# Mutating a minibinder against a DUF4145 domain-containing protein

The target was a DUF4145 domain-containing protein from Actinomycetes.

Target sequence: MLRASRVLFADPGVAATALRATVERFLTSEGISATRPSGQFRNAHERIKEWRDTDPDRPAVADLFFAVKWLGNVGTHEDSDLTTMEVLDGARVLDEAFHRLFTGPDIDAQARTINAAKGPSRQP

Starting binder sequence: DFYAVVRLQILQASGGSGVSPELIEEAKKEARDDIKELEKKAKKDPKRAKKIRRFIKFIRDIIA

Predicted starting complex, target first:
């Protein structure tokens, strides 16, 4: 924590750009690379939209990726005044996106249980 | 708290000047622990297992 804070304090813009790059590397791992199979370039915003549109359960998580992208865009501005705390907020947003995708509770199953019971499920 | 891959990416982006190799190796070790936890979750949740294993591959490619 102290070591990561020291790096973020030295150059929050670099850290924000790294967060955006992490989203881009994740999108590449999902098959949505910066270069389409046709050879055409697609920017980070288009890539997140395409990833979102592949699965109807993705829009809320896509909003988290968009937020990280915007923070990274600010970080590349030559006169960026991003603070360490703003970049840490971006890291928390990215982490939450990964948790929702891969380790969060099955919200659909919870909703089905509530709807079936017409209320909270209170089983011992 | 958050996945070590997030911290590792920040460290690697900054690592050309002034970032300790020890910090990078620590983050890689923590990312391997994250992978072990994700493998457990994939076994417990067959519906998400395929998605979880894709995320494991993403992390593994970064720490390789």
């Amino acid at each position: 924590m102290l070591r990561a804070s020291r790096v973020l304090f030295a150059d929050p813009g670099v850290a924000a750009t790294a967060l955006r790059a992490t989203v881009e590397r994740f999108l590449t791992s999902e098959g949505i690379s910066a270069t389409r199979p046709s050879g055409q370039f697609r920017n980070a915003h288009e890539r997140i939209k395409e990833w979102r549109d592949t699965d109807p359960d993705r829009p809320a998580v896509a909003d988290l990726f968009f937020a990280v992208k915007w923070l990274g865009n600010v970080g590349t501005h030559e006169d960026s005044d991003l603070t360490t705390m703003e970049v840490l907020d971006g890291a928390r947003v990215l982490d939450e996106a990964f948790h929702r995708l891969f380790t969060g509770p099955d919200i659909d199953a919870q909703a089905r249980t509530i709807n079936a019971a017409k209320g909270p499920s209170r089983q011992p | 708290d958050f996945y070590a891959v997030v911290r590792l990416q920040i460290l690697q982006a900054s690592g050309g000047s002034g970032v300790s190799p020890e910090l990078i190796e620590e983050a890689k070790k923590e990312a391997r622990d994250d992978i072990k936890e994700l493998e457990k979750k994939a076994k417990k949740d067959p519906k998400r297992a395929k998605k979880i294993r894709r995320f494991i591959k993403f992390i593994r490619d970064i720490i390789a």

All structures and binding effects described here, however plausible, were computed rather than measured.

## 1. F to K at position 58

The binder's F58, in helix 3, rested against the target's R25, F26, S29 and F98. With lysine there, predicted binding was greatly reduced.

The variant could not be placed on the target with confidence. Lysine probably suited the site poorly, since it removed a ring from between aromatic neighbors and brought a positive charge near the target's R25.

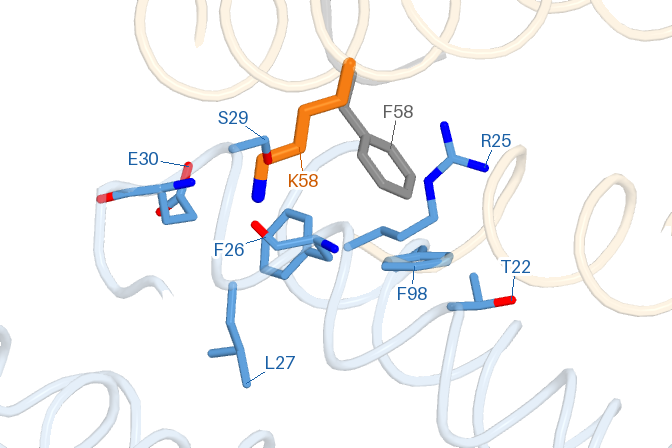
F to K at position 58, with the variant overlaid on the earlier pose, showing the old side chain in gray, the new one in orange, and target residues including R25, F26, S29 and F98 in blue. The close-ups each come from a single predicted structure, whose polar contacts are dashed; the text goes by what most predictions agree on, which may be fewer bonds.

## 2. F to H at position 55

A turn earlier in the same helix, the binder's F55 lay against the target's F98 and F102. The computed result of changing it to histidine was that binding deteriorated.

H55 kept F102 but lost F98. Elsewhere, the binder's K41 and R48 let go of the target's T103 and G104. A smaller, more polar ring was likely a poor partner for these phenylalanines.

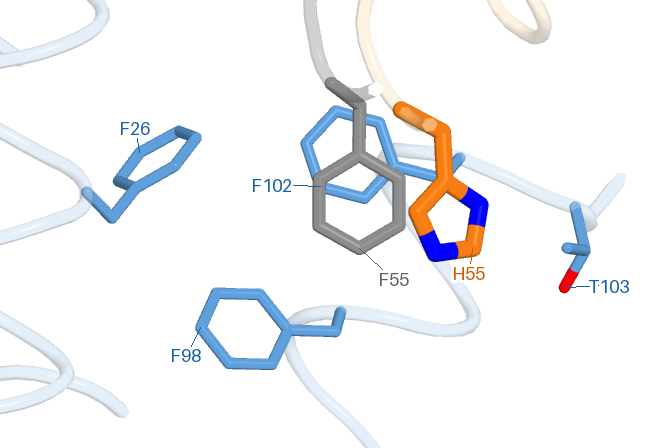
F to H at position 55, with the target's F26, F98, F102 and T103.

## 3. I to E at position 52

The binder's I52, also in helix 3, touched the target's F102. Carrying glutamate there, the binder formed a weaker predicted interaction than the starting design.

No reliable pose emerged. Glutamate is costly to withdraw from water, and a phenyl ring would presumably have offered little in return.

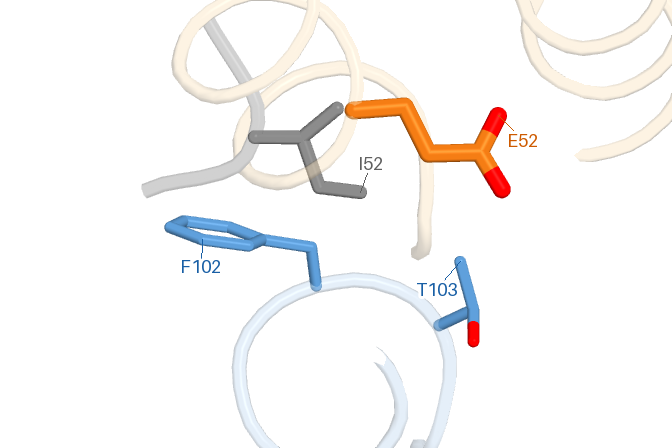
I to E at position 52, beside the target's F102 and T103.

## 4. K to L at position 41 and R to V at position 48

The binder's K41, in helix 2, leaned on the target's T103, while R48, in helix 3, hydrogen-bonded to the backbone of the target's G104. Introducing leucine and valine was expected to make binding much weaker.

The variant had no well-defined position on the target. Shorter, nonpolar side chains may have been unable to hold this edge of the site, although the effects of the two mutations could not be separated.

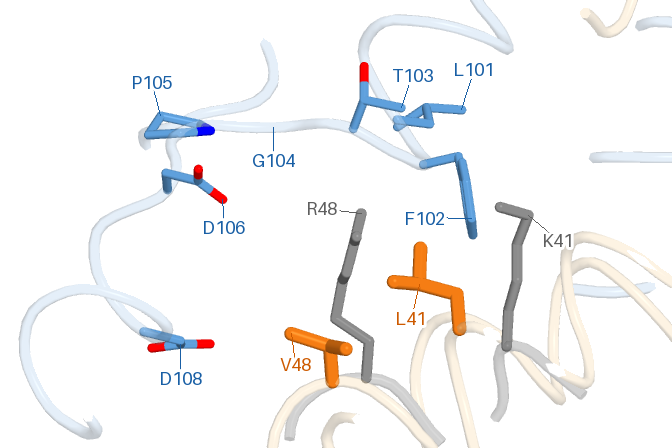
K to L at position 41 and R to V at position 48, near the target's L101 through D106.

## 5. K to Y at position 41 and F to Q at position 55

This variant replaced the binder's K41, which touched the target's T103, and F55, which touched its F98 and F102. The binder's modelled hold on the target was far weaker.

The pose was too uncertain to read contacts from. A polar residue at 55 was a plausible culprit, given the histidine result, but the tyrosine could also have contributed.

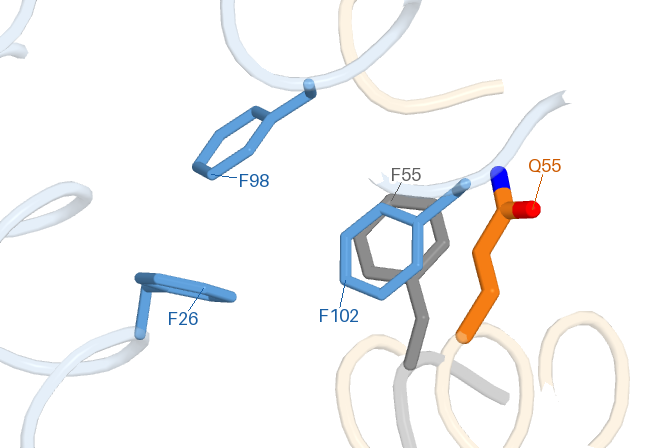
F to Q at position 55, among the target's F26, F98 and F102.

## 6. L to I at position 23 and F to M at position 55

The binder's L23, in helix 2, made no lasting target contact, whereas F55 sat on the target's F98 and F102. Predicted binding was reduced after these mutations.

I23 stayed clear of the target, M55 reached both phenylalanines, and contacts at the binder's N-terminus rearranged. A flexible methionine may have filled the space less well than a flat ring, though the isoleucine could not be excluded as a cause.

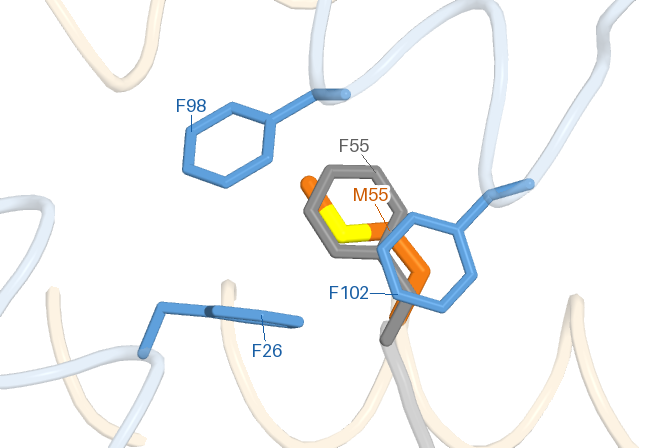
F to M at position 55, with the target's F26, F98 and F102.

## 7. V to I at position 6

In helix 1, the binder's V6 nestled against the target's A91, L94 and F98. For isoleucine, the prediction was that binding improved, and this variant became the best design so far.

The pose shifted, leaving I6 against the target's L94 and D95. The binder's F2 gained the target's F98 and took over from Y3 the backbone hydrogen bond to D95. The extra methylene seems to have reseated the whole N-terminal segment.

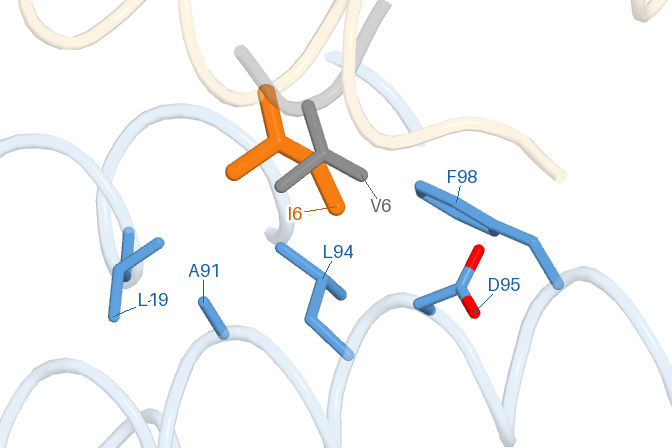
V to I at position 6, surrounded by the target's L19, A91, L94, D95 and F98.

## 8. S to L at position 14 and D to E at position 34

The binder's S14, in helix 1, only grazed the target's V14, and D34, in helix 2, had no persistent target contact. With leucine and glutamate, the computed interaction was stronger than that of the best design so far, and both mutations were kept.

L14 settled onto the target's V7 and V14, and the binder's I10 picked up the target's L8. Covering this hydrophobic patch was the likeliest benefit. E34 remained off the interface, but could have helped by stabilizing its helix.

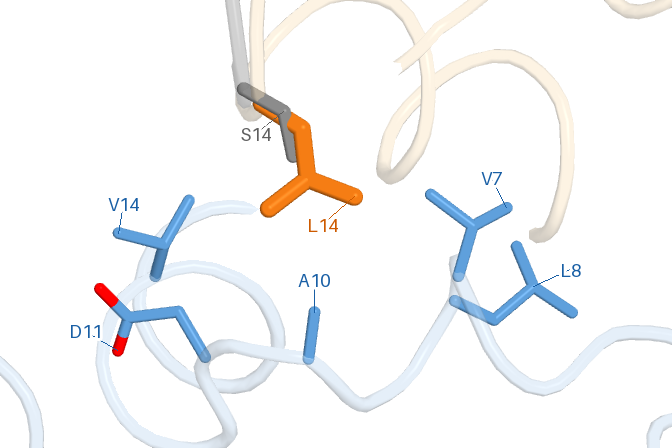
S to L at position 14, facing the target's V7, L8, D11 and V14.

## 9. A to V at position 13

The binder's A13, in helix 1, lightly brushed the target's V14 and A18. Putting valine there was predicted to weaken binding.

V13 pressed on the target's A18, but the binder's Q9 lost its hydrogen bond to the target's T22. The branched side chain may have crowded a close approach, and valine also favors helices less than alanine does.

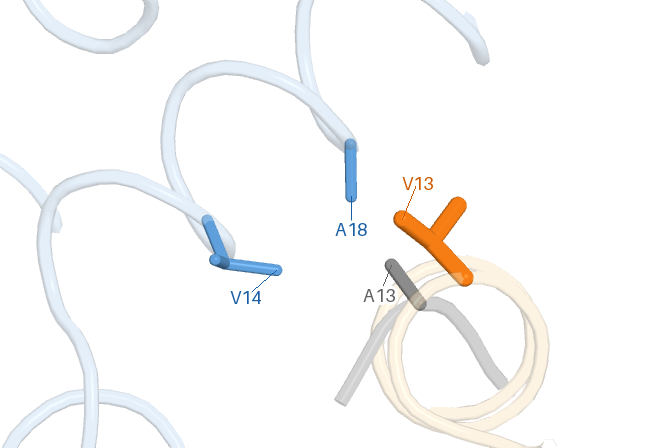
A to V at position 13, opposite the target's V14 and A18.

## 10. F to H at position 2 and L to V at position 14

The binder's F2, in the N-terminal loop, contacted the target's F98 and H99 and made a backbone hydrogen bond to D95. The binder's L14 covered the target's V7 and V14. In this variant, the predicted hold on the target was weaker.

H2 merely skimmed D95 and H99, while the new valine reached only V7. Both mutations gave up hydrophobic contact, so either could have been responsible.

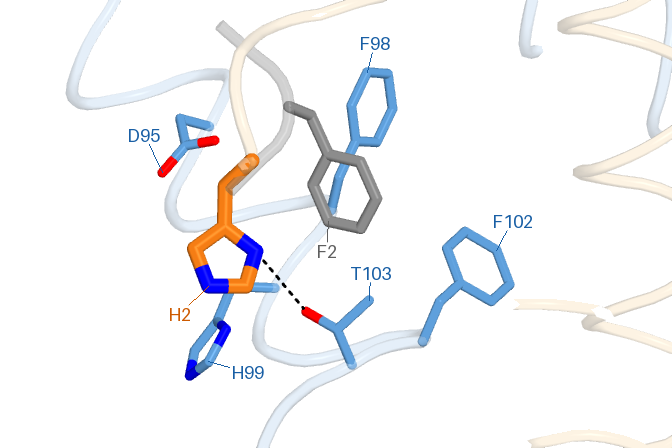
F to H at position 2, near the target's D95, F98 and H99.

## 11. Y to R at position 3 and R to Y at position 7

The binder's Y3, in the N-terminal loop, now lay against the target's D95, and R7, in helix 1, against the target's L8. Computed binding was essentially unchanged after the swap, which was not retained.

The binder's R3 formed a salt bridge with D95, and Y7 touched the target's M1 as well as L8. These additions brought no net advantage, perhaps because exposed salt bridges compete with water.

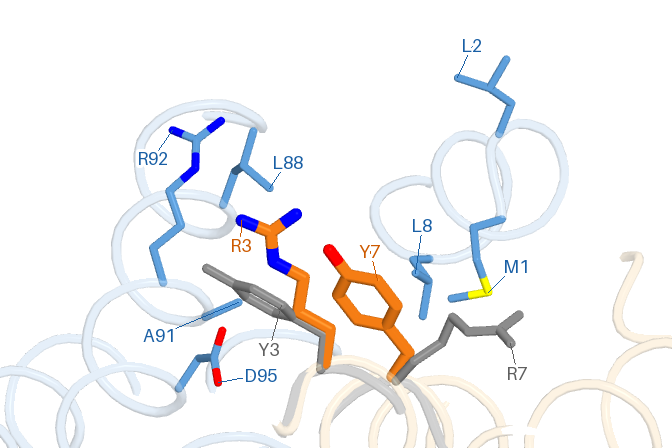
Y to R at position 3 and R to Y at position 7, with the target's M1, L8 and D95.

## 12. Y to S at position 3 and K to Y at position 47

The binder's Y3 again started out against the target's D95, while K47, in the loop before helix 3, made no regular target contact. The modelled outcome was that binding improved, making this the best design so far.

S3 hydrogen-bonded to D95 through both backbone and side chain. The binder's F2 left the target's F98 for a hydrophobic patch including L8, F9 and L88. A small serine plausibly allowed this rearrangement, though Y47, still off the interface, was never tested separately.

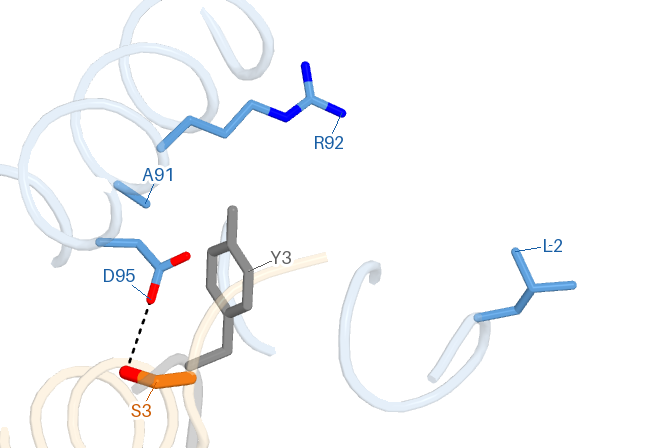
Y to S at position 3, beside the target's A91, R92 and D95.

## 13. I to E at position 62

Near the end of helix 3, the binder's I62 made only glancing contact with the target's R25. With glutamate, the predicted interaction was weaker than that of the best design so far.

E62 did form a salt bridge with R25. However, the backbone hydrogen bond from the binder's D61 to R25 disappeared, as did the binder's contacts from Q9 to T22 (a hydrogen bond) and from F55 to F26. The new charge pair apparently cost more than it supplied.

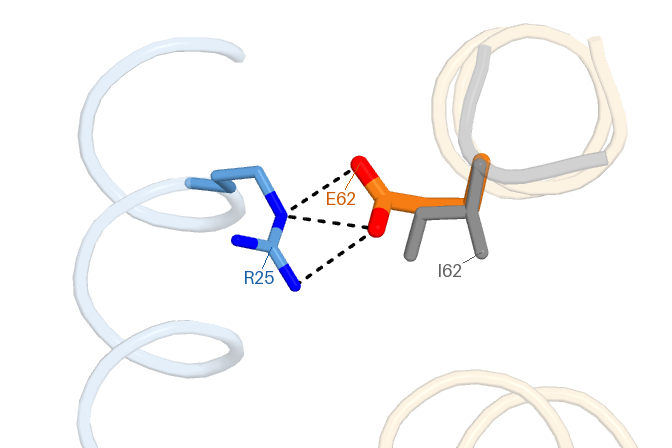
I to E at position 62, next to the target's R25.

## 14. L to Q at position 14 and R to F at position 48

The binder's L14 now lay on the target's L8 and V14. The binder's R48 hydrogen-bonded to the target backbone at L101 and G104 and touched D106. Together, the mutations were expected to loosen binding.

Q14 kept V14 and hydrogen-bonded to the target backbone at L8 and D11. F48 rested on the target's P105 and D108 but could not reproduce arginine's hydrogen bonds. Losing those bonds or the leucine's hydrophobic surface could each explain the decline.

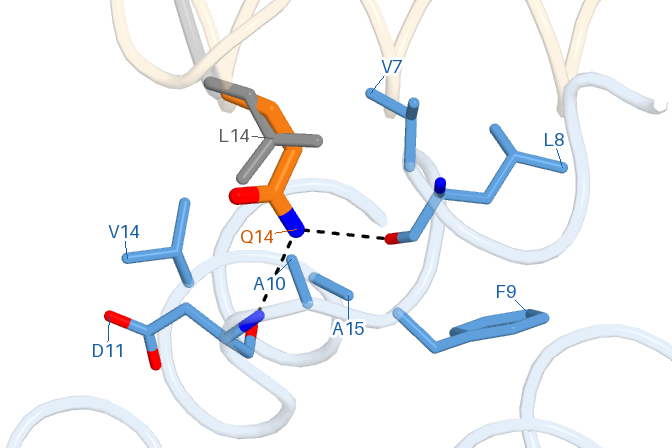
L to Q at position 14, with the target's L8, D11 and V14.

## 15. F to L at position 2 and Q to P at position 9

The binder's F2 contacted the target's L8, F9, L88, A91 and D95, while Q9, in helix 1, hydrogen-bonded to the target's T22 and R25. The variant's computed hold on the target was about the same, and it was not carried forward.

L2 lay against the target's A91, R92 and D95, and P9 scarcely reached A18 and T22. The binder's I6 gained A91, but the contacts did not really explain why such losses were tolerated.

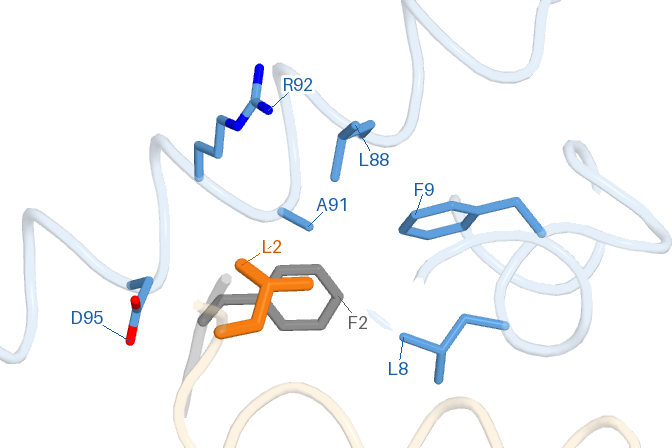
F to L at position 2, among the target's L8, F9, L88, A91, R92 and D95.

## 16. F to L at position 2 and I to E at position 62

This variant replaced the binder's F2, on the patch around the target's L8, F9 and L88, and I62, at the fringe of the target's R25. Predicted binding was reduced.

L2 touched only the target's A91 and R92. E62 again paired with R25, and the binder's Q9 again lost its bond to T22. Since glutamate alone had been unfavorable, it was probably enough to account for the result.

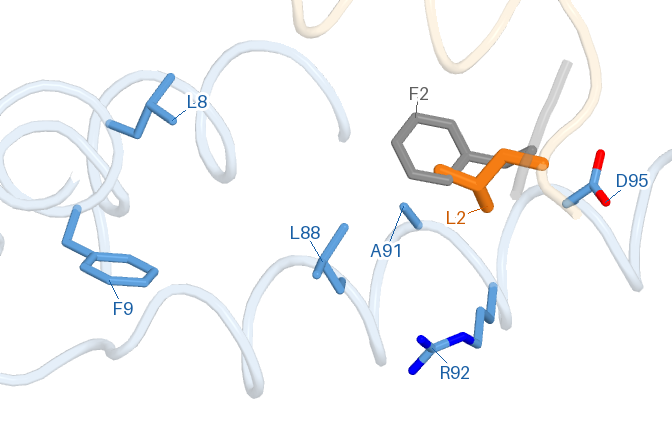
F to L at position 2, with the target's L8, F9, L88, A91 and R92.

## 17. Q to P at position 9 and I to E at position 62

Both original binder residues met the target's R25: Q9 through a hydrogen bond, alongside its bond to T22, and I62 only faintly. With both replaced, modelled binding deteriorated sharply.

P9 touched T22 without hydrogen bonding, E62 bridged to R25, and the binder's F2 slipped off the target's F9 and L88. Proline had been tolerated alongside L2, so the large drop may have come from disturbing both sides of R25 at once.

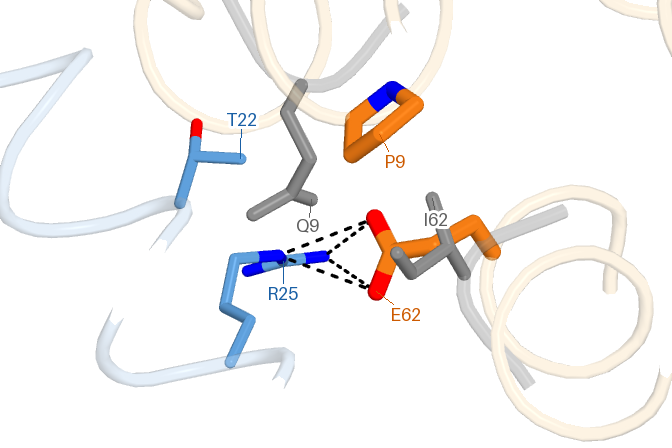
Q to P at position 9 and I to E at position 62, with the earlier binder overlaid on the new pose beside the target's T22 and R25.

## 18. L to V at position 23 and K to Y at position 51

The binder's L23 had by now come to touch the target's V7, and K51, in helix 3, lay along the target's F102. The variant's predicted interaction roughly matched that of the best design so far, and neither mutation was kept.

V23 lost its target contact, and Y51 had only marginal contact with F102. Both positions were probably peripheral, although opposing effects could have cancelled.

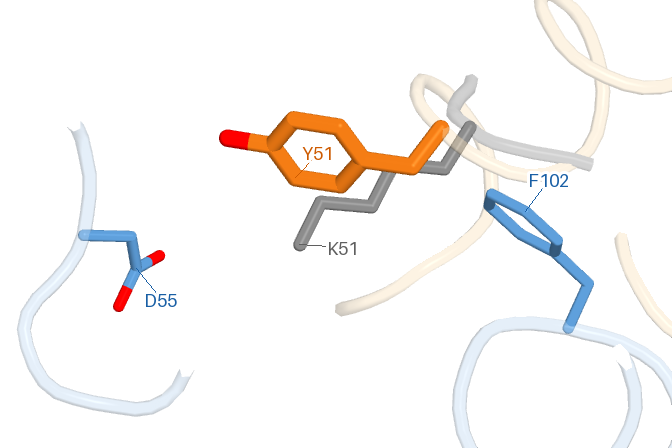
K to Y at position 51, near the target's D55 and F102.

## The resulting design

The best design overall came from variant 12. It carried Y to S at position 3, V to I at position 6, S to L at position 14, D to E at position 34 and K to Y at position 47. It was predicted to bind far better than the starting design, with a confidently modelled interface.

Final binder sequence: DFSAVIRLQILQALGGSGVSPELIEEAKKEARDEIKELEKKAKKDPYRAKKIRRFIKFIRDIIA

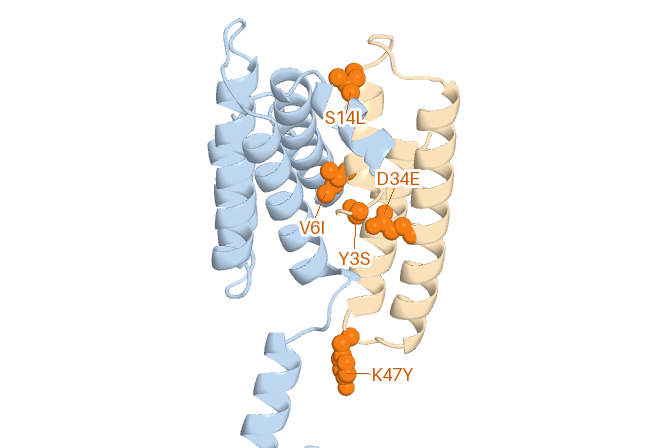
The final complex, with the target in pale blue, the binder in pale orange and the side chains that differ from the start as orange spheres.

## What this target wants from a binder

The predictions favored a broad hydrophobic interface with polar anchors at its edges. In helix 3, the binder's F55 and F58 were best left as phenylalanines against the target's F26, F98 and F102, and position 52 preferred isoleucine to glutamate. In helix 1, the favored design had I6 against the target's L94 and F98, a small alanine at 13, and I10 and L14 covering the surface around the target's L8, V14 and A15. Binder position 2 accommodated phenylalanine or, in one pairing, leucine.

At the edges, the predictions favored the binder's S3 bonding to the target's D95, and K41 and R48 reaching the target backbone between L101 and G104, although these were only changed in pairs. Binder positions 7, 23 and 51 appeared more forgiving.

The changes to avoid, on this computed evidence, were polar or charged residues facing the target's aromatic cluster, valine at binder position 13, and glutamate at 62, especially with proline at 9. A new salt bridge did not by itself improve predicted binding, so each new contact had to be weighed against those it displaced.